Substitutions in a minibinder against an Acutalibacter muris cell wall hydrolase

The target is a cell wall hydrolase from Acutalibacter muris, or possibly one domain of it. The site is mostly helical, with a loop alongside, and mixes tyrosines and a methionine with several glutamates.

Target sequence: MYGAPPSAEVSAPAASMAPAPTPAATPEPEPVSRYAAVELTEEDAYTLACLVYHEARGEPFEGQAAVVEVVFNRCLSDAFPDTVEEVVFQKYGDVWQFSPAPYLYTAEPSEVQYSAVMYAYNAEEPVVTPETVFFSTEPYNEHITAIIGNHYFCEIGG

Starting binder, 66 residues: DMKEMFKEYAKEAEELLKKNPEKAEEVKEYYEKAKEIYEKYGDSNLRKLVMAILFLNRVIKKLRKQ

All structures and binding changes here are computed, and none has been checked by experiment. The binder meets the target mainly through helices 1 and 3. Each design is built on the best one so far, the parent. Residues belong to the binder unless assigned to the target.

The first design combines L46->M and R47->K in helix 3. L46 rests against target S110, E111 and Y114, and R47 against target Y46. Relative to the parent, the pair is predicted to weaken the association, so it is dropped. M46 loses target S110, while K47 keeps target Y46 and adds Y114. Such modest changes don't clearly explain the result.

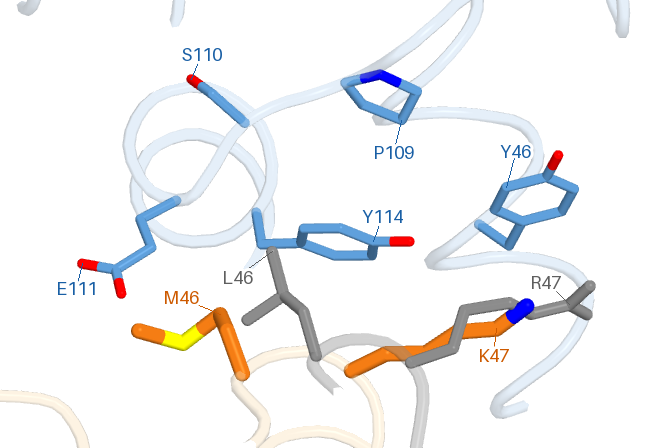
L46->M and R47->K near target Y46, S110, E111 and Y114, with old side chains gray, new ones orange and target residues blue. Throughout, dashed lines are the polar contacts of just the one model drawn; only those that persist from model to model count as bonds in the text.

Next come L46->P and N57->L, the latter at a residue that only grazes target Y121 and N122. Benchmarked against the parent, this variant ranks higher for predicted binding and becomes the new parent. The pose shifts: P46 keeps target E111 and Y114, L57 settles against target Y121, and D1 is no longer close to the like charge of target E111. Covering a tyrosine with leucine and easing that repulsion could both help, but neither substitution is tested alone.

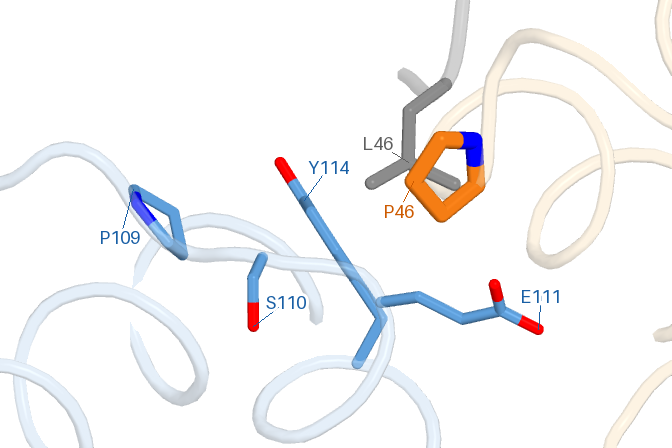
L46->P beside target P109, S110, E111 and Y114.

Y9->S and I53->Y change both helices. Y9 hydrogen bonds to target N122, and I53 touches target M118. The variant's predicted grip is far looser than before, and the parent stays. No reliable pose emerges, so new contacts can't be read. Serine may be too short to reach, or tyrosine too bulky beside the methionine.

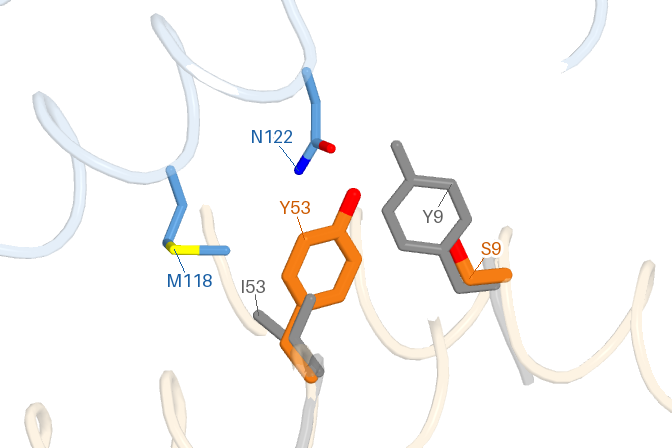
I53->Y and Y9->S overlaid on the parent's pose, with target M118 and N122.

Another design pairs R47->F with R64->V. In this parent R47 lies against target Y46 and Y114 and forms a salt bridge with target E42, while R64 touches target P31. The modelled association weakens sharply, and both are discarded. The binder's placement is uncertain, but phenylalanine cannot make that salt bridge, which is a plausible cost.

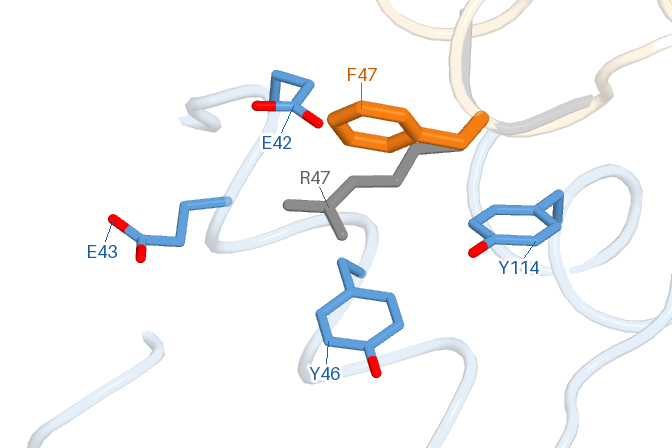
R47->F overlaid on the parent's pose, with target E42, E43, Y46 and Y114.

M5->L, R47->M and V50->Y come together. M5 touches target M118, R47 pairs with target E42, and V50 sits against target Y114 and M118. This variant ranks far below the parent for predicted binding and is set aside, with no dependable pose. The charge at 47 is gone again, and tyrosine may overfill the space that valine occupies.

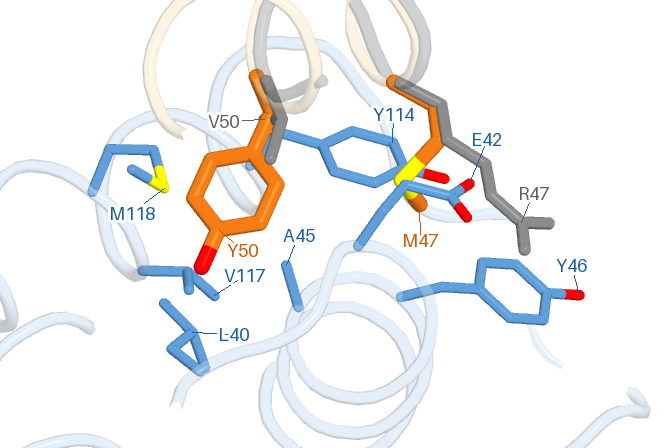
R47->M and V50->Y overlaid on the parent's pose, near target E42, Y46, Y114 and M118.

In helix 1, Y9->F removes the hydroxyl that bonds to target N122, and E14->K reverses a charge with no steady target contact. The computed grip is tighter than before, and both substitutions carry forward. F9 still leans on target N122, K14 stays off the interface, and K61 loses a hydrogen bond to target Y121. The contacts don't explain the gain, though a less negative binder might suit this acidic target.

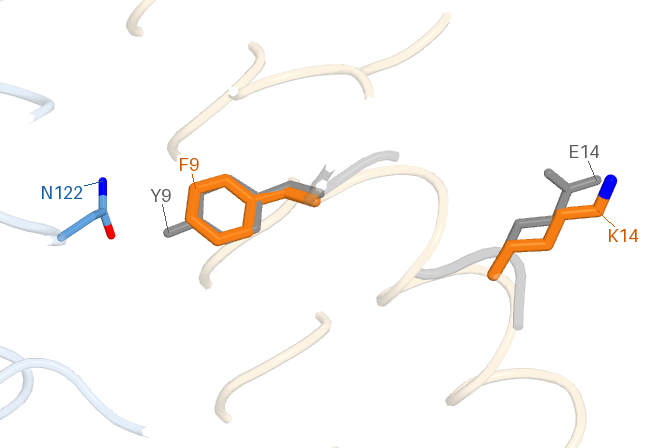
Y9->F and E14->K, with target N122.

I53->V and L57->A shorten the side chains touching target M118 and Y121, respectively. Relative to the new parent, they are predicted to weaken the association greatly, and neither is kept. The model cannot place the binder with confidence. Trimming both probably leaves too little nonpolar surface against the target.

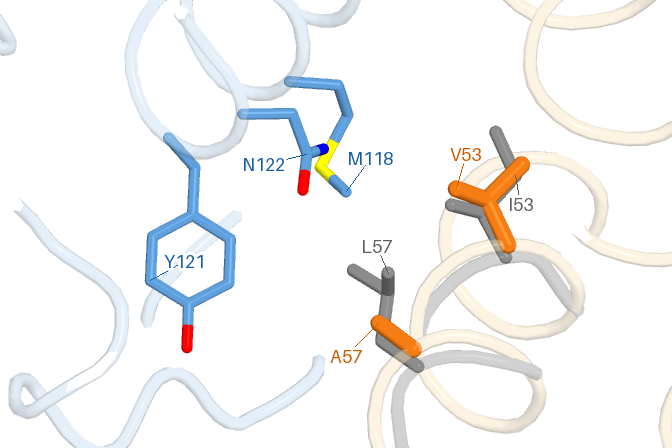
L57->A and I53->V overlaid on the parent's pose, with target M118, Y121 and N122.

I53->V is then paired with P46->G, where the proline meets target E111 and Y114. Predicted binding ranks far below the parent's, which stands, and the pose is unresolved. Glycine removes the ring and may loosen the helix. The valine shared with the previous design is also a suspect, but it never appears alone.

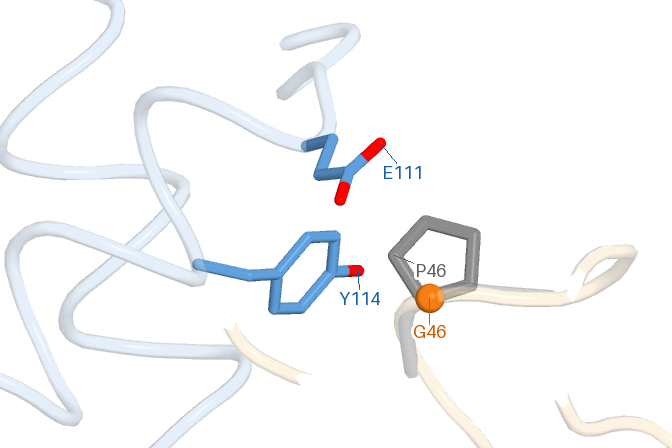
P46->G overlaid on the parent's pose, with target E111 and Y114.

The next combination is D1->K, L54->V and L57->N. D1 has no steady contact, L54 lies against target T41, E42 and M118, and L57 covers target Y121. The modelled grip is much looser, so the parent is retained. V54 keeps the same neighbours, N57 only brushes target Y121 and N122, and K1 finds no partner. R58 replaces R47 in the salt bridge to target E42, and M2 loses target M118. Thinner hydrophobic packing along helix 3 is a likely contributor.

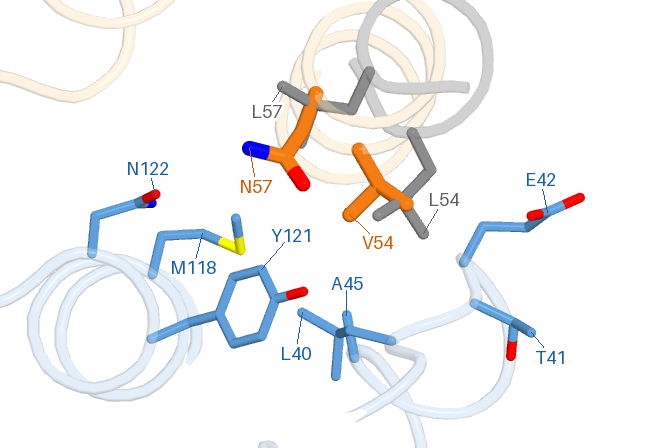
L54->V and L57->N near target T41, E42, M118, Y121 and N122.

F9->Y, K61->R and R64->I follow. F9 touches target N122, while K61 and R64 just skim target A36 and P31, respectively. Together they weaken the predicted association relative to the parent and are dropped. Yet Y9 regains its hydrogen bond to target N122, R61 lies against target A36 and hydrogen bonds to target Y121, and I64 meets target E30. These added contacts don't account for the loss, and extra hydrogen bonds need not improve a design.

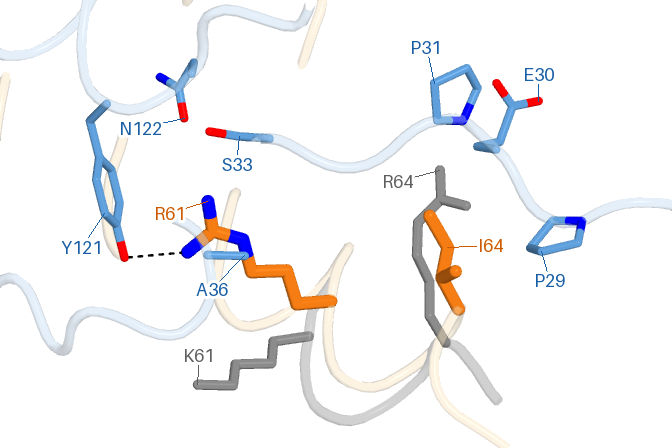
K61->R and R64->I near target E30, P31, A36 and Y121.

R47->Y and M51->A alter the salt-bridging arginine and a methionine that also touches target E42. Against the parent, the variant ranks far lower for computed binding and is not kept. There is no trustworthy pose, but the glutamate would presumably lose both its charge partner and some packing.

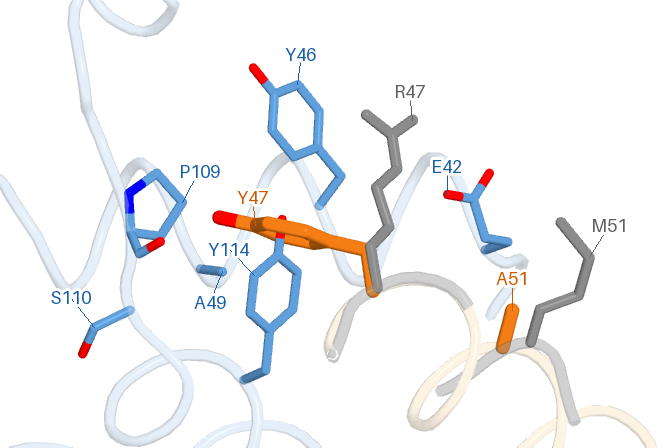
R47->Y and M51->A overlaid on the parent's pose, near target E42, Y46 and Y114.

R47->Y also appears with M51->N, changing the same two neighbours of target E42. The expected grip is again far looser, the placement is uncertain, and the parent holds. Alanine and asparagine fare alike, which points toward the shared tyrosine, although both are also shorter than methionine.

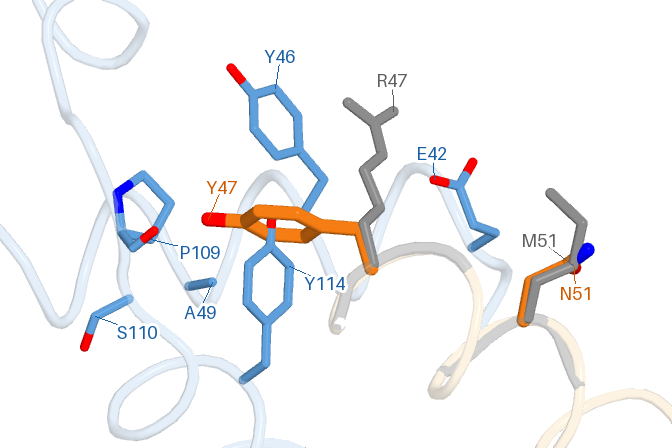
R47->Y and M51->N overlaid on the parent's pose, near target E42, Y46 and Y114.

F9->Y, next to target N122, is combined with R47->N, next to target E42, Y46 and Y114. The predicted association weakens greatly, leaving the parent in place and no clear pose. Asparagine has neither arginine's reach nor its charge. Since earlier parents dock with Y9, position 47 seems the likelier cause.

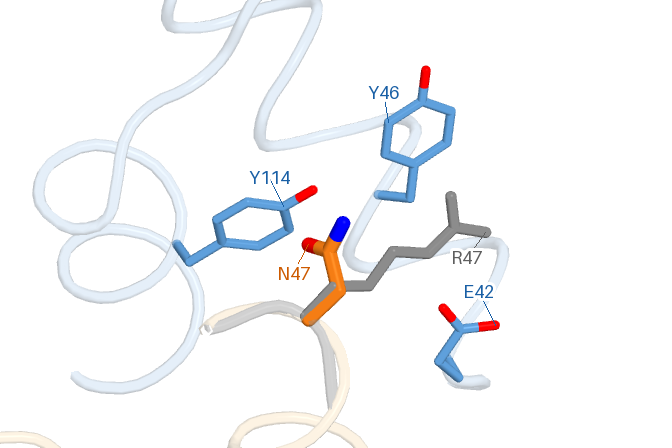
R47->N overlaid on the parent's pose, with target E42, Y46 and Y114.

Then come D1->Y, L54->N and K61->M. D1 lacks a steady partner, L54 contacts target T41, E42 and M118, and K61 grazes target A36. The variant ranks far below the parent for modelled binding and is discarded without a settled pose. A polar amide at 54 probably suits the target's methionine poorly, though the other substitutions may contribute.

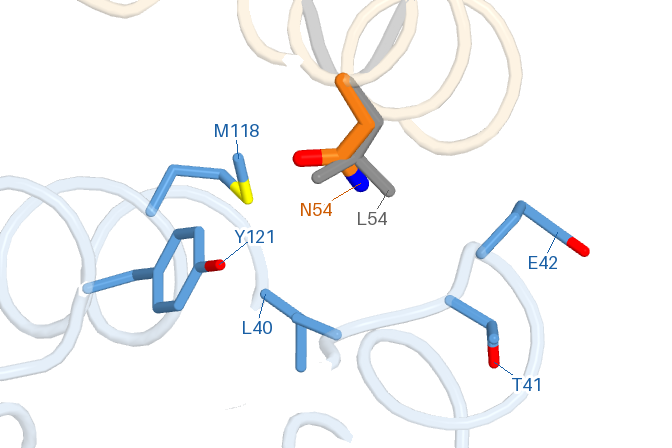
L54->N overlaid on the parent's pose, near target L40, T41, E42 and M118.

M2->Q, L57->Y and R58->A form another set. M2 lies across target Y114, S115 and M118, L57 touches target Y121, and R58 has no lasting contact. The predicted grip is much looser, and none is carried forward. With no reliable pose, I can only suggest that glutamine is too polar for that patch or tyrosine too large at 57.

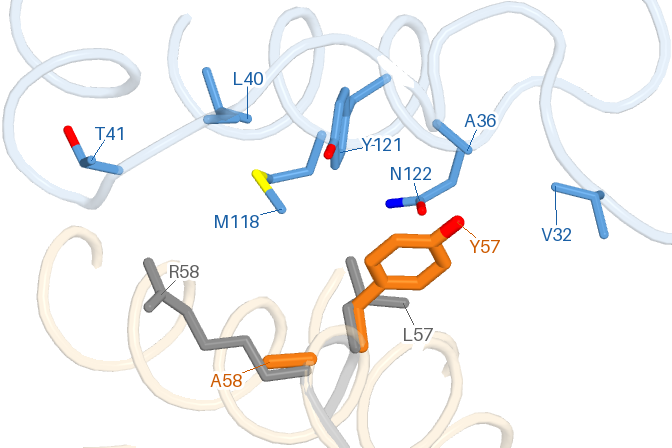
L57->Y and R58->A overlaid on the parent's pose, near target A36, M118, Y121 and N122.

I53->K and K61->W replace the isoleucine against target M118 and the lysine skimming target A36. Relative to the parent, the computed association weakens severely, so the pair is dropped. The pose is undetermined. Burying a charge against methionine would probably be costly, and tryptophan may crowd the target's loop.

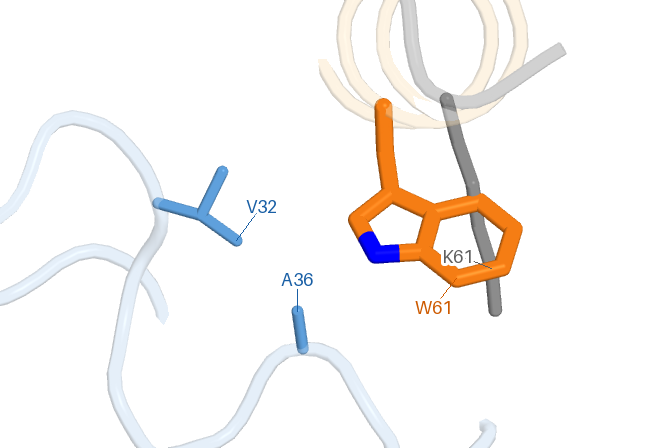
K61->W overlaid on the parent's pose, with target V32 and A36.

P46->K and R47->M change adjacent residues, one touching target E111 and Y114, the other bridging to target E42. The variant ranks far lower for predicted binding, has no credible pose, and leaves the parent unchanged. A positive charge one position over apparently does not make up for losing the arginine and proline.

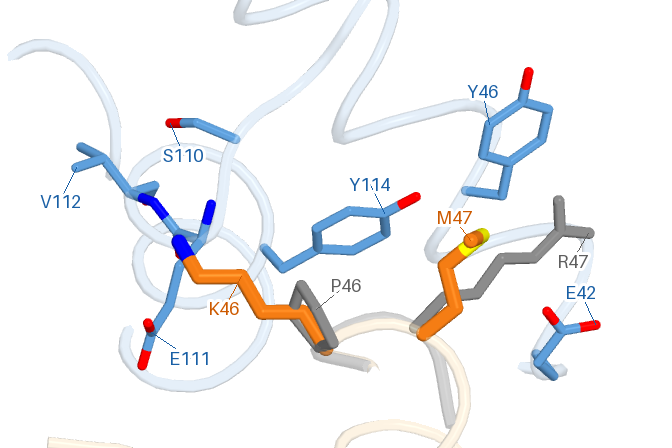
R47->M and P46->K overlaid on the parent's pose, near target E42, Y46, E111 and Y114.

N20->Y, M51->K and K61->R involve a loop residue with no steady contact, the methionine beside target E42, and the lysine near target A36. The modelled grip is tighter than before, and all three are kept. K51 adds a salt bridge to target E42, R61 rests on target A36 and hydrogen bonds to target Y121, and Y20 stays off the interface. The added salt bridge is an attractive explanation, but it isn't isolated. R61 made the same contacts in a design that fared worse, so it does not guarantee a gain.

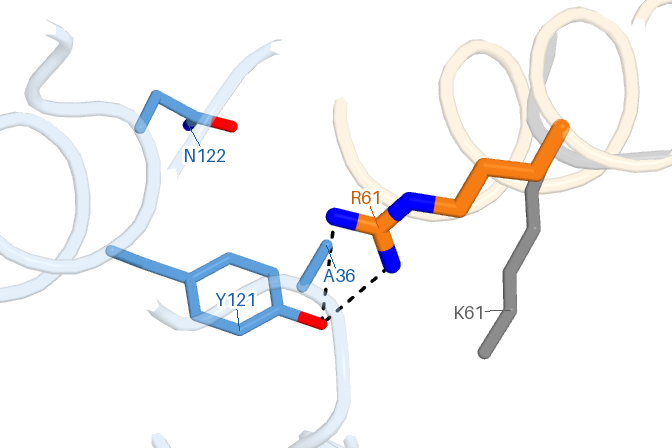
K61->R beside target A36, Y121 and N122.

That design is the best overall. It is predicted to bind far better than the start, with a confidently modelled interface, and carries Y9->F, E14->K, N20->Y, L46->P, M51->K, N57->L and K61->R.

Final binder: DMKEMFKEFAKEAKELLKKYPEKAEEVKEYYEKAKEIYEKYGDSNPRKLVKAILFLLRVIRKLRKQ

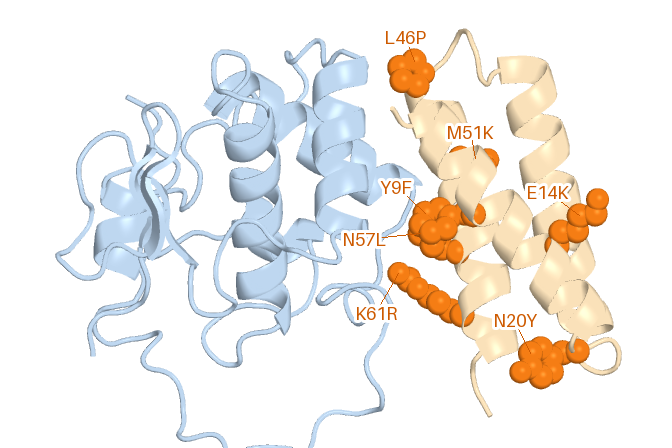
The final complex, with the target pale blue, the binder pale orange and side chains that differ from the start as orange spheres.

The predictions favor a nonpolar core of M2, M5, V50, I53 and L54 around target M118, flanked by compact P46 against target Y114, L57 against target Y121 and F9 against target N122. They also favor long, positive side chains at the edges: R47 and K51 for target E42, and R61, more tentatively, for target A36 and Y121.

Because substitutions always came in groups, each positional preference is an inference. Still, every design with a neutral residue at 47 is predicted to bind far worse, as is every design that changes 53 or 54 or replaces L57. The predictions therefore favor keeping arginine at 47, and avoiding smaller, polar or bulky aromatic replacements in the hydrophobic face of helix 3.